# Designing a minibinder against PhoU

The target is PhoU, a phosphate signaling complex protein from Sphingorhabdus sp. Its binding site is a mostly helical surface with an acidic patch, several basic side chains and a hydrophobic stretch. All structures and binding effects here are computational predictions, with no experimental measurements behind them.

Target sequence, possibly one domain of the protein: MSTGTRHTISAFDDDMDEIRGLIAEMGARAETAVVAAMKALSDHDIELAASVRAEDKVIDTLETDVERLVVRTIALRAPMADDLRELIAALKMSAVIERIGDYAKNIAKRVPKMEGKIHASAKEQLGRMGEIVVEMIRTAMDAYAKRDIDLARAVTIRDDDVDQLNKDLFVDFVAYVAKNPKNATEVAHLLFTAKNLERIGDHTTTVAQMIYFTETGENLPDA

Starting binder, 64 residues with two helices: MSRRDRRDDRDDERDRREDRLEKKLIRYVRKLADVMSNPDSDDEDDIRIIKILLRKIIKVLEEM

Predicted structure:
């Protein structure tokens, strides 16, 4: 009958599985929030925007649950260096994913402040940017679940596309407001939206970098 | 003060900061639109004002 090291290792694995499940849930909810925020913006759906804002509280609660369980696991299991590194990464990752949810909420907050549907060019450009960002979140969470450093690297490469789209959007929106000065408030909210999408891309890249570091002990080289 | 109360205070500060940045952004974009849509002047002052407004807009976006 073994009650010592083998039991302690099994208990740590159970705790870590629970923490990883919470992080996976946070990632899935953040992805859903971005999809819903962009759809609400595209369709001028005030009710959907309100639901995105309400659902953000669940992500906040999950972050608190991750923090509590990480602290409890450290206190109860006295994990060794590699296991401690994974726990610290989980704690930091949950904070970063909470920020992704917050940026999606900020996008949803724009919807009722606009007078109607956004102009067709903005819908197309922001829609494309949102699709890339959602793909990045999905890939990062898949990398996390599979401990796949190649998927983590792919996320960081994809972020270059988000950065380029953001630069192109800025130029186009400035040109639009010059031709349509009565739409200045709309353009301000569109610039705000584009920046929040860029922030989501940046934070998703940070998640990918944390996955890479946790698995290799090395920082992910810049692309 | 409970852990929930500290988290709510953090969220309130984020919301107030976001509101301030939003108001600045709207103000600068409106000023930019006014300057760019009124081309009855060809002087260097309009070009300088546009450059200043663009820098302010970029700064607000970077603070988000």
């Amino acid at each position: 009958m073994s009650t010592g090291t083998r039991h302690t290792i099994s208990a740590f694995d159970d705790d870590m599985d629970e923490i990883r499940g919470l992080i996976a849930e946070m990632g899935a909810r953040a992805e859903t929030a971005v999809v819903a925020a962009m759809k609400a913006l595209s369709d001028h759906d005030i009710e959907l925007a309100a639901s995105v804002r309400a659902e953000d509280k669940v992500i906040d609660t999950l972050e608190t649950d991750v923090e509590r369980l990480v602290v409890r696991t450290i206190a109860l299991r006295a994990p060794m260096a590699d296991d401690l590194r994974e726990l610290i990464a989980a704690l930091k990752m949950s904070a970063v994913i909470e920020r992704i949810g917050d940026y999606a909420k900020n996008i949803a907050k724009r919807v009722p402040k606009m007078e109607g549907k956004i102009h067709a060019s903005a819908k197309e450009q922001l829609g494309r940017m949102g699709e890339i960002v959602v793909e990045m979140i999905r890939t990062a969470m898949d990398a996390y679940a599979k401990r796949d450093i190649d998927l983590a690297r792919a996320v960081t490469i994809r972020d270059d596309d988000v950065d380029q789209l953001n630069k192109d959007l800025f130029v186009d929106f400035v040109a639009y407001v010059a031709k349509n000065p009565k739409n200045a408030t709309e353009v301000a909210h569109l610039l705000f939206t584009a920046k929040n999408l860029e922030r989501i891309g940046d934070h998703t890249t940070t998640v990918a970098q944390m996955i890479y570091f946790t698995e290799t002990g090395e920082n992910l080289p810049d692309a | 003060m409970s852990r929930r109360d500290r988290r709510d205070d953090r969220d309130d500060e984020r919301d107030r900061r976001e509101d301030r940045l939003e108001k600045k952004l709207i103000r600068y974009v409106r000023k930019l639109a006014d300057v760019m849509s009124n081309p009855d002047s060809d002087d260097e002052d309009d070009i300088r004002i546009i450059k200043i407004l663009l820098r302010k807009i970029i700064k607000v976006l970077e603070e988000m």

Every swap is made in the binder. Each variant is built from the best design so far and compared with it, and its swaps carry forward only if it takes that place.

## The acidic patch and the binder's tail

Q: What does p.Arg7Lys do in the first helix?

A: The prediction is essentially unchanged, so the starting design stays. The binder's arginine forms a salt bridge with target Asp60, whereas lysine pairs with target Glu63 and rests against Thr64. One ion pair appears to substitute for another.

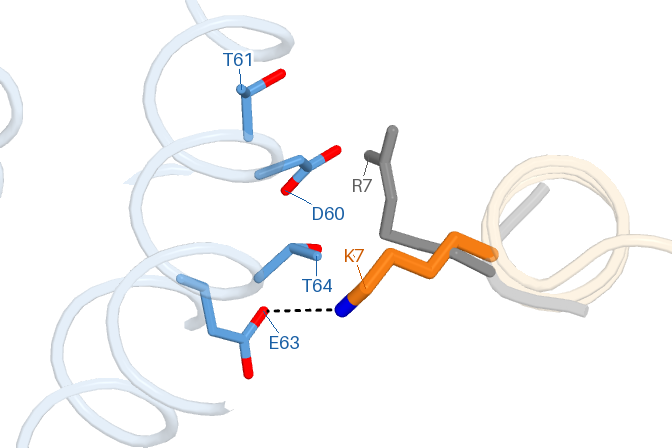
Close-up of p.Arg7Lys near target Asp60, Glu63 and Thr64, with the old side chain gray, the new one orange and target residues blue. Here and below, any dashes link polar atoms that lie close in one sampled model; the description keeps to bonds found in a majority of the models.

Q: How does p.Met64Ile fare at the binder's C-terminus?

A: It brings a large predicted gain and becomes the best design so far. Both side chains lie against target Phe192 and Lys195, and a backbone hydrogen bond to target Arg199 disappears. These contacts do not explain the gain, though a less flexible, branched side chain may fit here more snugly.

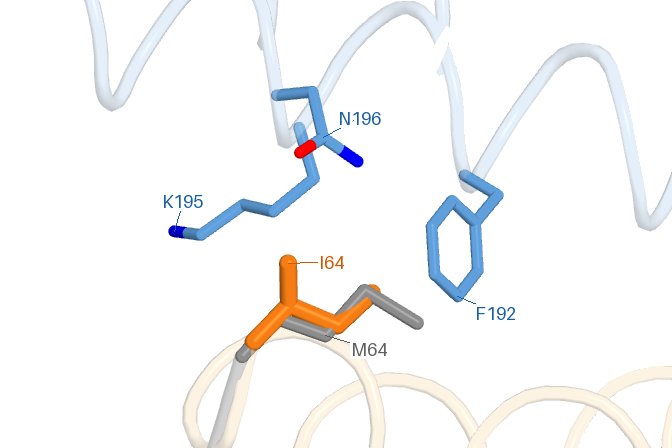
Close-up of p.Met64Ile with target Phe192, Lys195 and Asn196.

## Around target Phe192, and the binder's outer surface

Q: What follows from p.Glu18Met in the first helix?

A: Predicted affinity holds about level, and the swap is not kept. Methionine retains the contact with target Phe192 but gives up salt bridges to Lys109 and Arg110. Binder Leu32 and Met36 also lose touch with target Val174. The bridges may be dispensable, or nonpolar packing may offset their loss.

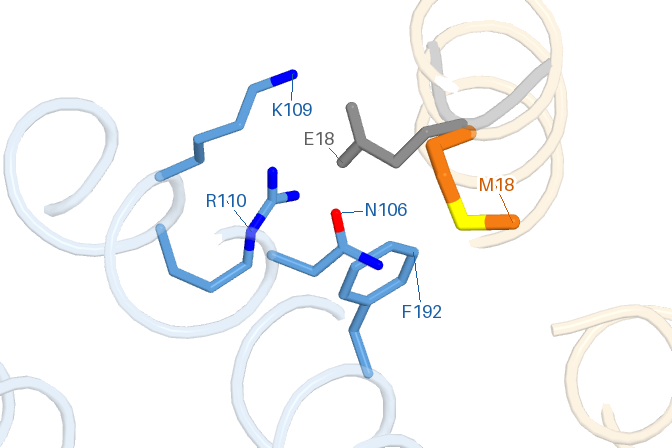
Close-up of p.Glu18Met with target Lys109, Arg110 and Phe192.

Q: What happens with p.Arg3Lys + p.Arg14Glu + p.Glu22Met + p.Glu62Tyr?

A: This variant comes out behind in the prediction. Binder position 14 trades a salt bridge with target Glu98 for a like-charge approach to Asp102. Binder Tyr62 loses the bridge to target Lys195, and binder Met22 exchanges bridges to Arg110 and Lys113 for packing on Ala188, His189 and Phe192. Binder Lys3 only grazes the target, and binder Arg10 loses its bridges too. Weaker charge pairing is a plausible cause, but no swap is isolated.

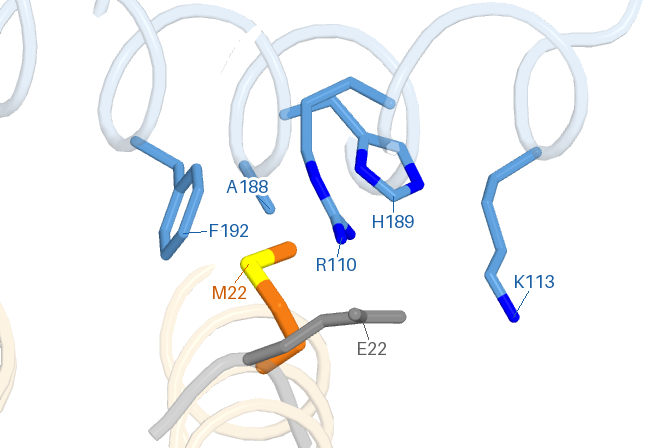
Close-up of p.Glu22Met with target Arg110, Lys113, Ala188, His189 and Phe192.

Q: Does p.Asp45Ala, in the second helix, make a difference?

A: No real change is predicted, and it is left out. Neither side chain makes steady contact with the target, so the removed charge probably matters little.

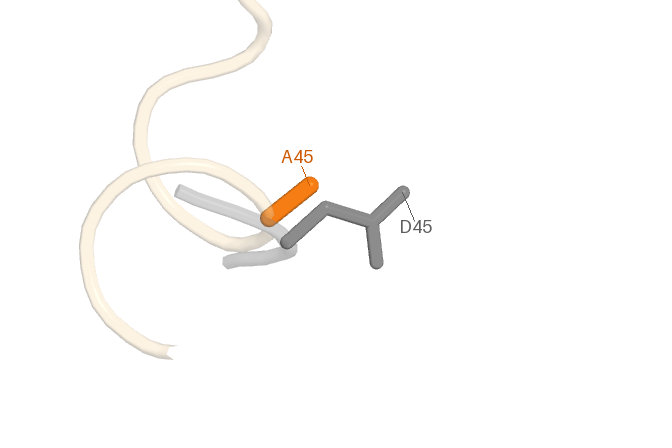
Close-up of p.Asp45Ala, with no target residue near enough to draw.

## The hydrophobic stretch and its basic edge

Q: How does p.Leu32Val + p.Ala33Phe + p.Ile58Ser perform?

A: The result is a large predicted loss, and the binder can no longer be placed reliably. The original residues touch target Val174, Pro181 and Phe170, respectively. A ring replacing alanine could crowd the target, while valine and serine offer less nonpolar surface, but these remain guesses.

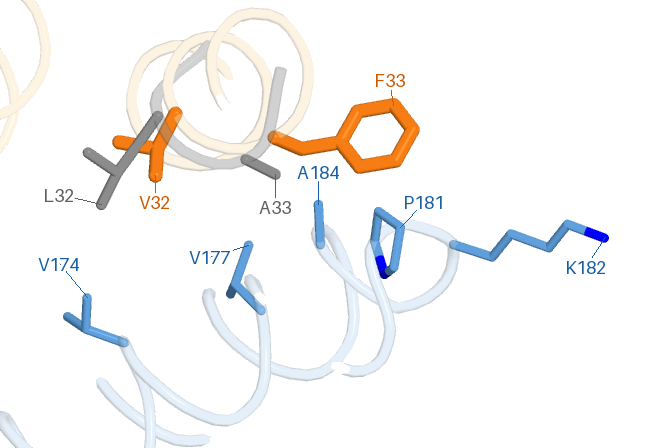
Close-up of p.Ala33Phe + p.Leu32Val with target Val174, Val177, Pro181 and Ala184.

Q: What is the effect of p.Glu22Arg + p.Arg30Lys + p.Ile57Val?

A: The combination is expected to reduce affinity sharply, and its modelled position is uncertain. Binder Glu22 pairs with target Arg110 and Lys113, so an arginine there may be repelled. The other swaps alter a hydrogen-bond partner of target Thr185 and shorten a side chain resting on Phe170. Any of them could contribute.

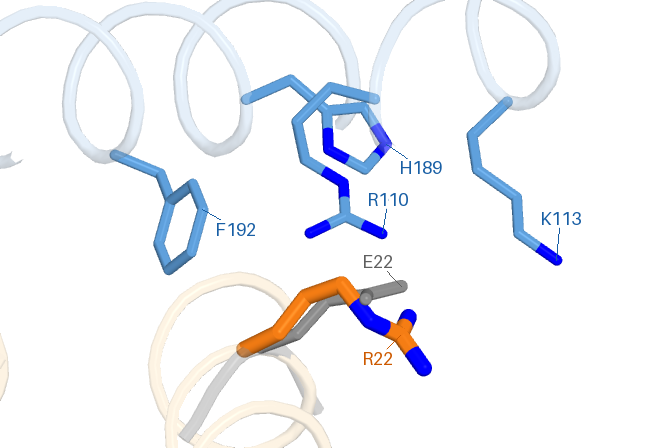
Close-up of p.Glu22Arg with target Arg110, Lys113, His189 and Phe192.

Q: What about p.Ser37Met, at the far end of the first helix?

A: It comes out far behind in the prediction. Methionine touches target Pro181 just as serine does, while binder Leu32 and Met36 lose contact with target Val174. The extra bulk may displace the helix end. However, p.Glu18Met loses the same contacts without penalty, so they alone cannot explain the drop.

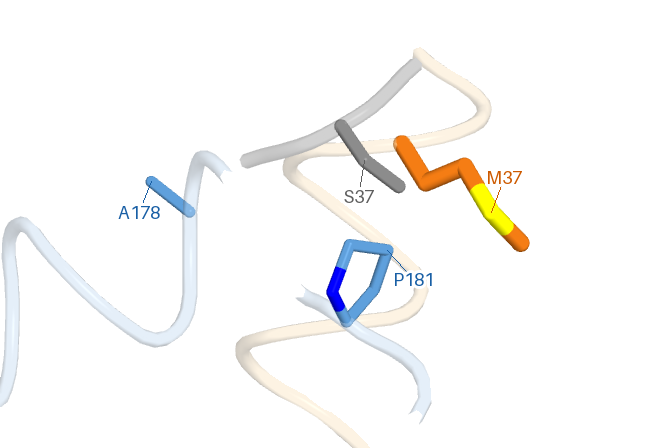
Close-up of p.Ser37Met with target Ala178 and Pro181.

Q: Where does p.Glu18Phe + p.Glu22Lys + p.Arg30Phe + p.Leu32Phe lead?

A: It leads to a large predicted loss. The binder sits differently, with its residues 18, 22 and 30 making no steady target contact, and its Phe32 moving from target Val174 to Phe170 and Leu191. The added rings, the charge reversal or both may disfavor the earlier arrangement.

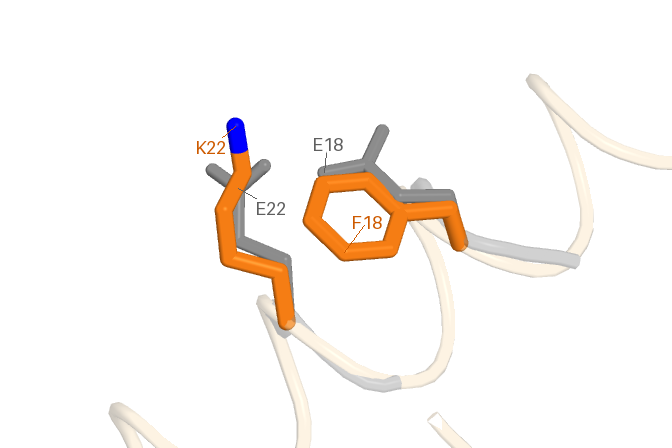
Close-up of p.Glu22Lys + p.Glu18Phe, with the old binder laid onto the new pose and no target residue near enough to draw.

Q: How does p.Glu18Met + p.Glu22Ala + p.Met36Phe + p.Ile58Thr compare?

A: This set is expected to enhance affinity and becomes the best design so far. Binder Met18 and Ala22 both lie against target Phe192, with Met18 also reaching Asn106. Their former salt bridges vanish, but binder Asp19 now pairs with target Lys109. Binder Phe36 covers target Val177 and Ala178, while binder Thr58 only brushes Phe170, and binder residues 30, 32 and 37 lose some packing. Nonpolar cover for the target's Phe192 ring may help, although p.Glu18Met alone is neutral and no single swap can take the credit.

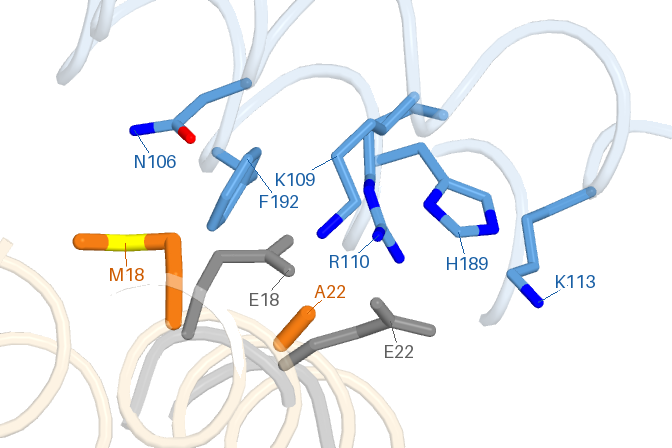
Close-up of p.Glu18Met + p.Glu22Ala with target Asn106, Lys109, Arg110, Lys113 and Phe192.

## The first helix and the surfaces it faces

Q: What does p.Arg16Ala change?

A: The prediction stays about where it is, and the swap is set aside. Binder position 16 has no steady target contact in either form, which probably explains the indifference.

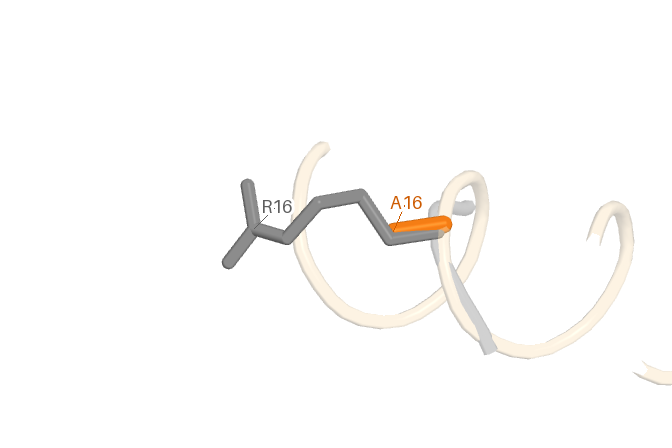
Close-up of p.Arg16Ala, with no target residue near enough to draw.

Q: What comes of p.Arg7Lys + p.Arg14Asn + p.Ile26Leu + p.Glu62Gln?

A: A large predicted loss follows. Binder Asn14 cannot keep arginine's salt bridges to target Glu98 and Asp102, and binder Gln62 loses those to Lys195 and Arg199. Binder Lys7 retains target Glu63 but not Glu67, while binder Leu26 shifts from target His189 toward Thr185. Since p.Arg7Lys is neutral in the starting design, suspicion falls on the others, especially the neutralized charges.

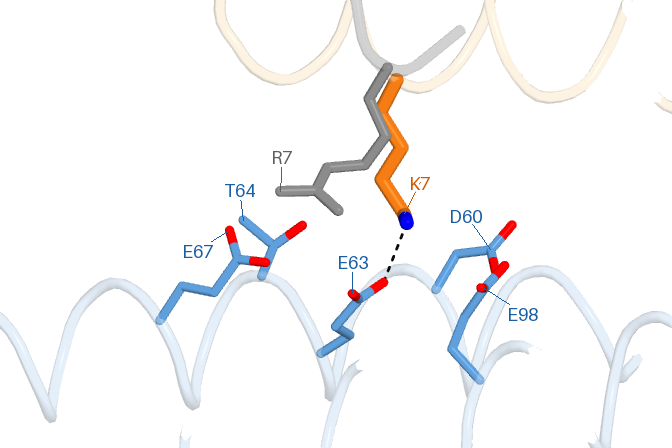
Close-up of p.Arg7Lys with target Asp60, Glu63, Thr64 and Glu67.

Q: How does p.Leu25Gln fare in the middle of the first helix?

A: This single swap is expected to reduce affinity greatly. Leucine nestles against target Ala188, Leu191 and Phe192, whereas glutamine keeps only Ala188. Binder Asp19 also loses a bridge to target Arg110. A polar amide is probably a poor match for this nonpolar surface, which offers little to replace its hydrogen bonds with water.

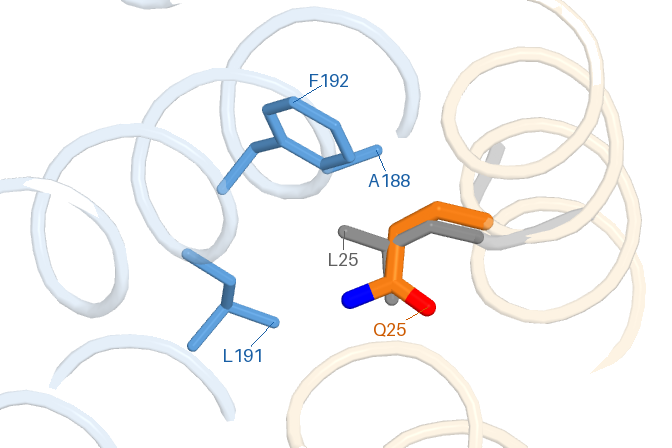
Close-up of p.Leu25Gln with target Ala188, Leu191 and Phe192.

Q: What is the result of p.Asp11Lys + p.Arg48Ala + p.Glu63Lys?

A: The variant comes out ahead in the prediction and is now the best design so far. Binder Asp11 sits near the like charges of target Asp60 and Glu98, whereas lysine forms salt bridges with both and with target Glu63. Binder Arg14 also gains packing on target Asp102. Turning repulsion into attraction is the likeliest explanation, since binder positions 48 and 63 make no steady contact, but the swaps are not tested separately.

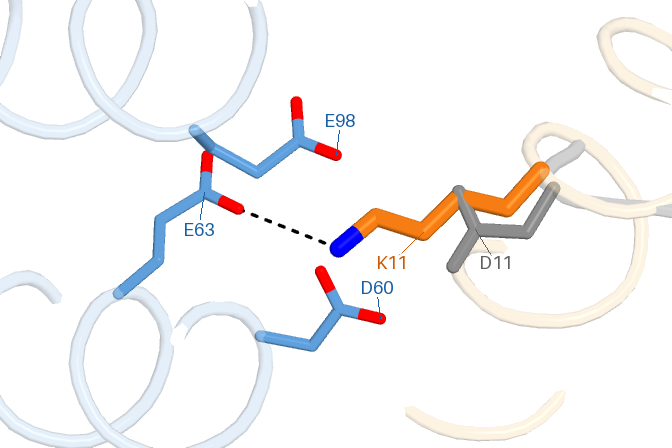
Close-up of p.Asp11Lys with target Asp60, Glu63 and Glu98.

Q: What does p.Arg3Pro + p.Arg7Glu + p.Ser37Ala do?

A: Predicted binding is much the same, so these swaps are not adopted. Binder Glu7 gives up salt bridges to target Glu63 and Glu67 and faces Glu63 with a like charge. Binder Pro3 has no steady contact, and binder Ala37 settles against target Pro181. Position 7 may be exposed enough for water to screen its charge, or the other swaps may compensate.

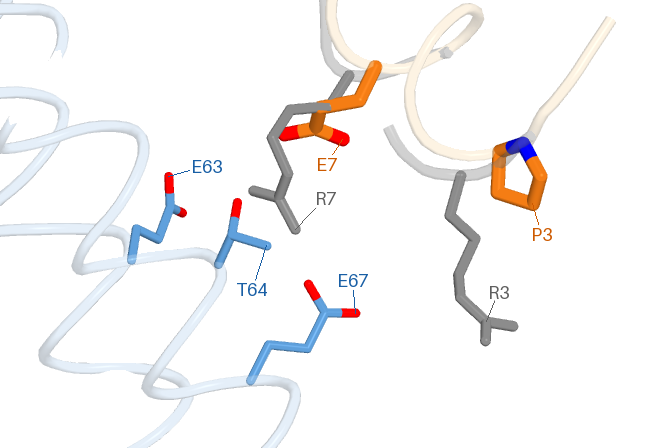
Close-up of p.Arg7Glu + p.Arg3Pro with target Glu63, Thr64 and Glu67.

Q: How does p.Lys11Phe + p.Leu25Gln + p.Leu32Met turn out?

A: It falls far behind in the prediction, with no dependable binding arrangement. Phenylalanine cannot replace lysine's salt bridges in the target's acidic patch, and p.Leu25Gln already causes a large predicted loss alone. Binder Leu32 only skims target Val174 and Val177, and its swap cannot be judged separately.

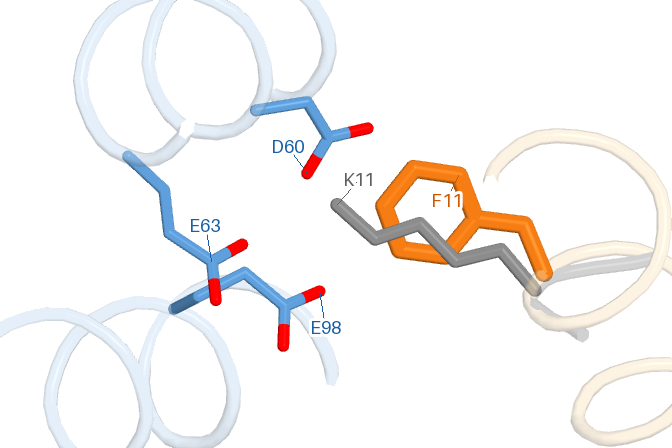
Close-up of p.Lys11Phe, with the variant laid onto the earlier design's pose beside target Asp60, Glu63 and Glu98.

Q: What happens with p.Met18Tyr + p.Val29Ile + p.Ile57Trp?

A: These swaps give a large predicted loss and no trustworthy placement. Binder Met18 rests on target Asn106 and Phe192, binder Val29 on Ala184, Val187 and Ala188, and binder Ile57 on Phe170. Every replacement is larger, so crowding is plausible, though it cannot be traced to one position.

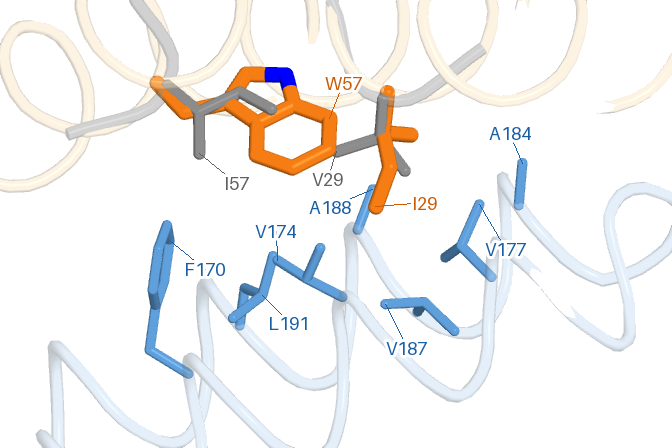
Close-up of p.Val29Ile + p.Ile57Trp with target Phe170, Ala184, Val187 and Ala188.

## The whole interface

The best design overall carries p.Asp11Lys + p.Glu18Met + p.Glu22Ala + p.Met36Phe + p.Arg48Ala + p.Ile58Thr + p.Glu63Lys + p.Met64Ile. It comes out far ahead of the start in the prediction, with a confidently modelled interface.

Its sequence: MSRRDRRDDRKDERDRRMDRLAKKLIRYVRKLADVFSNPDSDDEDDIAIIKILLRKITKVLEKI

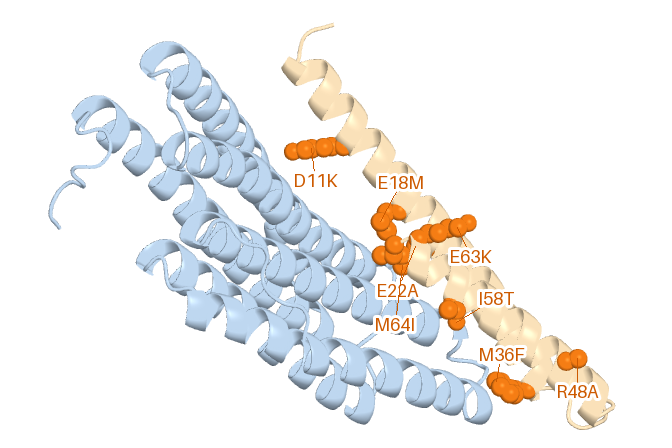
The final complex, with the target pale blue, the binder pale orange and side chains that differ from the start as orange spheres.

The predictions favor a well-fitted nonpolar center. The clearest evidence supports binder Leu25 against target Ala188, Leu191 and Phe192, and binder Ile64 against Phe192 and Lys195. Binder Met18 and a small Ala22 also cover target Phe192. Binder Ile26, Val29, Ala33 and Phe36 continue along the hydrophobic stretch, while binder Leu54, Ile57 and Leu61 gather around target Phe170.

Around this center, the predictions favor complementary charges, though the evidence comes from combined swaps. Positive side chains suit binder positions 11 and 14, facing target Asp60, Glu63, Glu98 and Asp102. Binder Glu62 pairs with target Lys195 and Arg199, and binder Asp19 with Lys109 and Arg110. Binder positions 7, 16 and 45 appear tolerant.

The predictions argue most directly against a polar residue such as glutamine at binder position 25 and a bulky one such as methionine at 37. More tentatively, they disfavor a positive charge at 22, removing the charges at 14 and 62, and enlarging several closely packed side chains at once.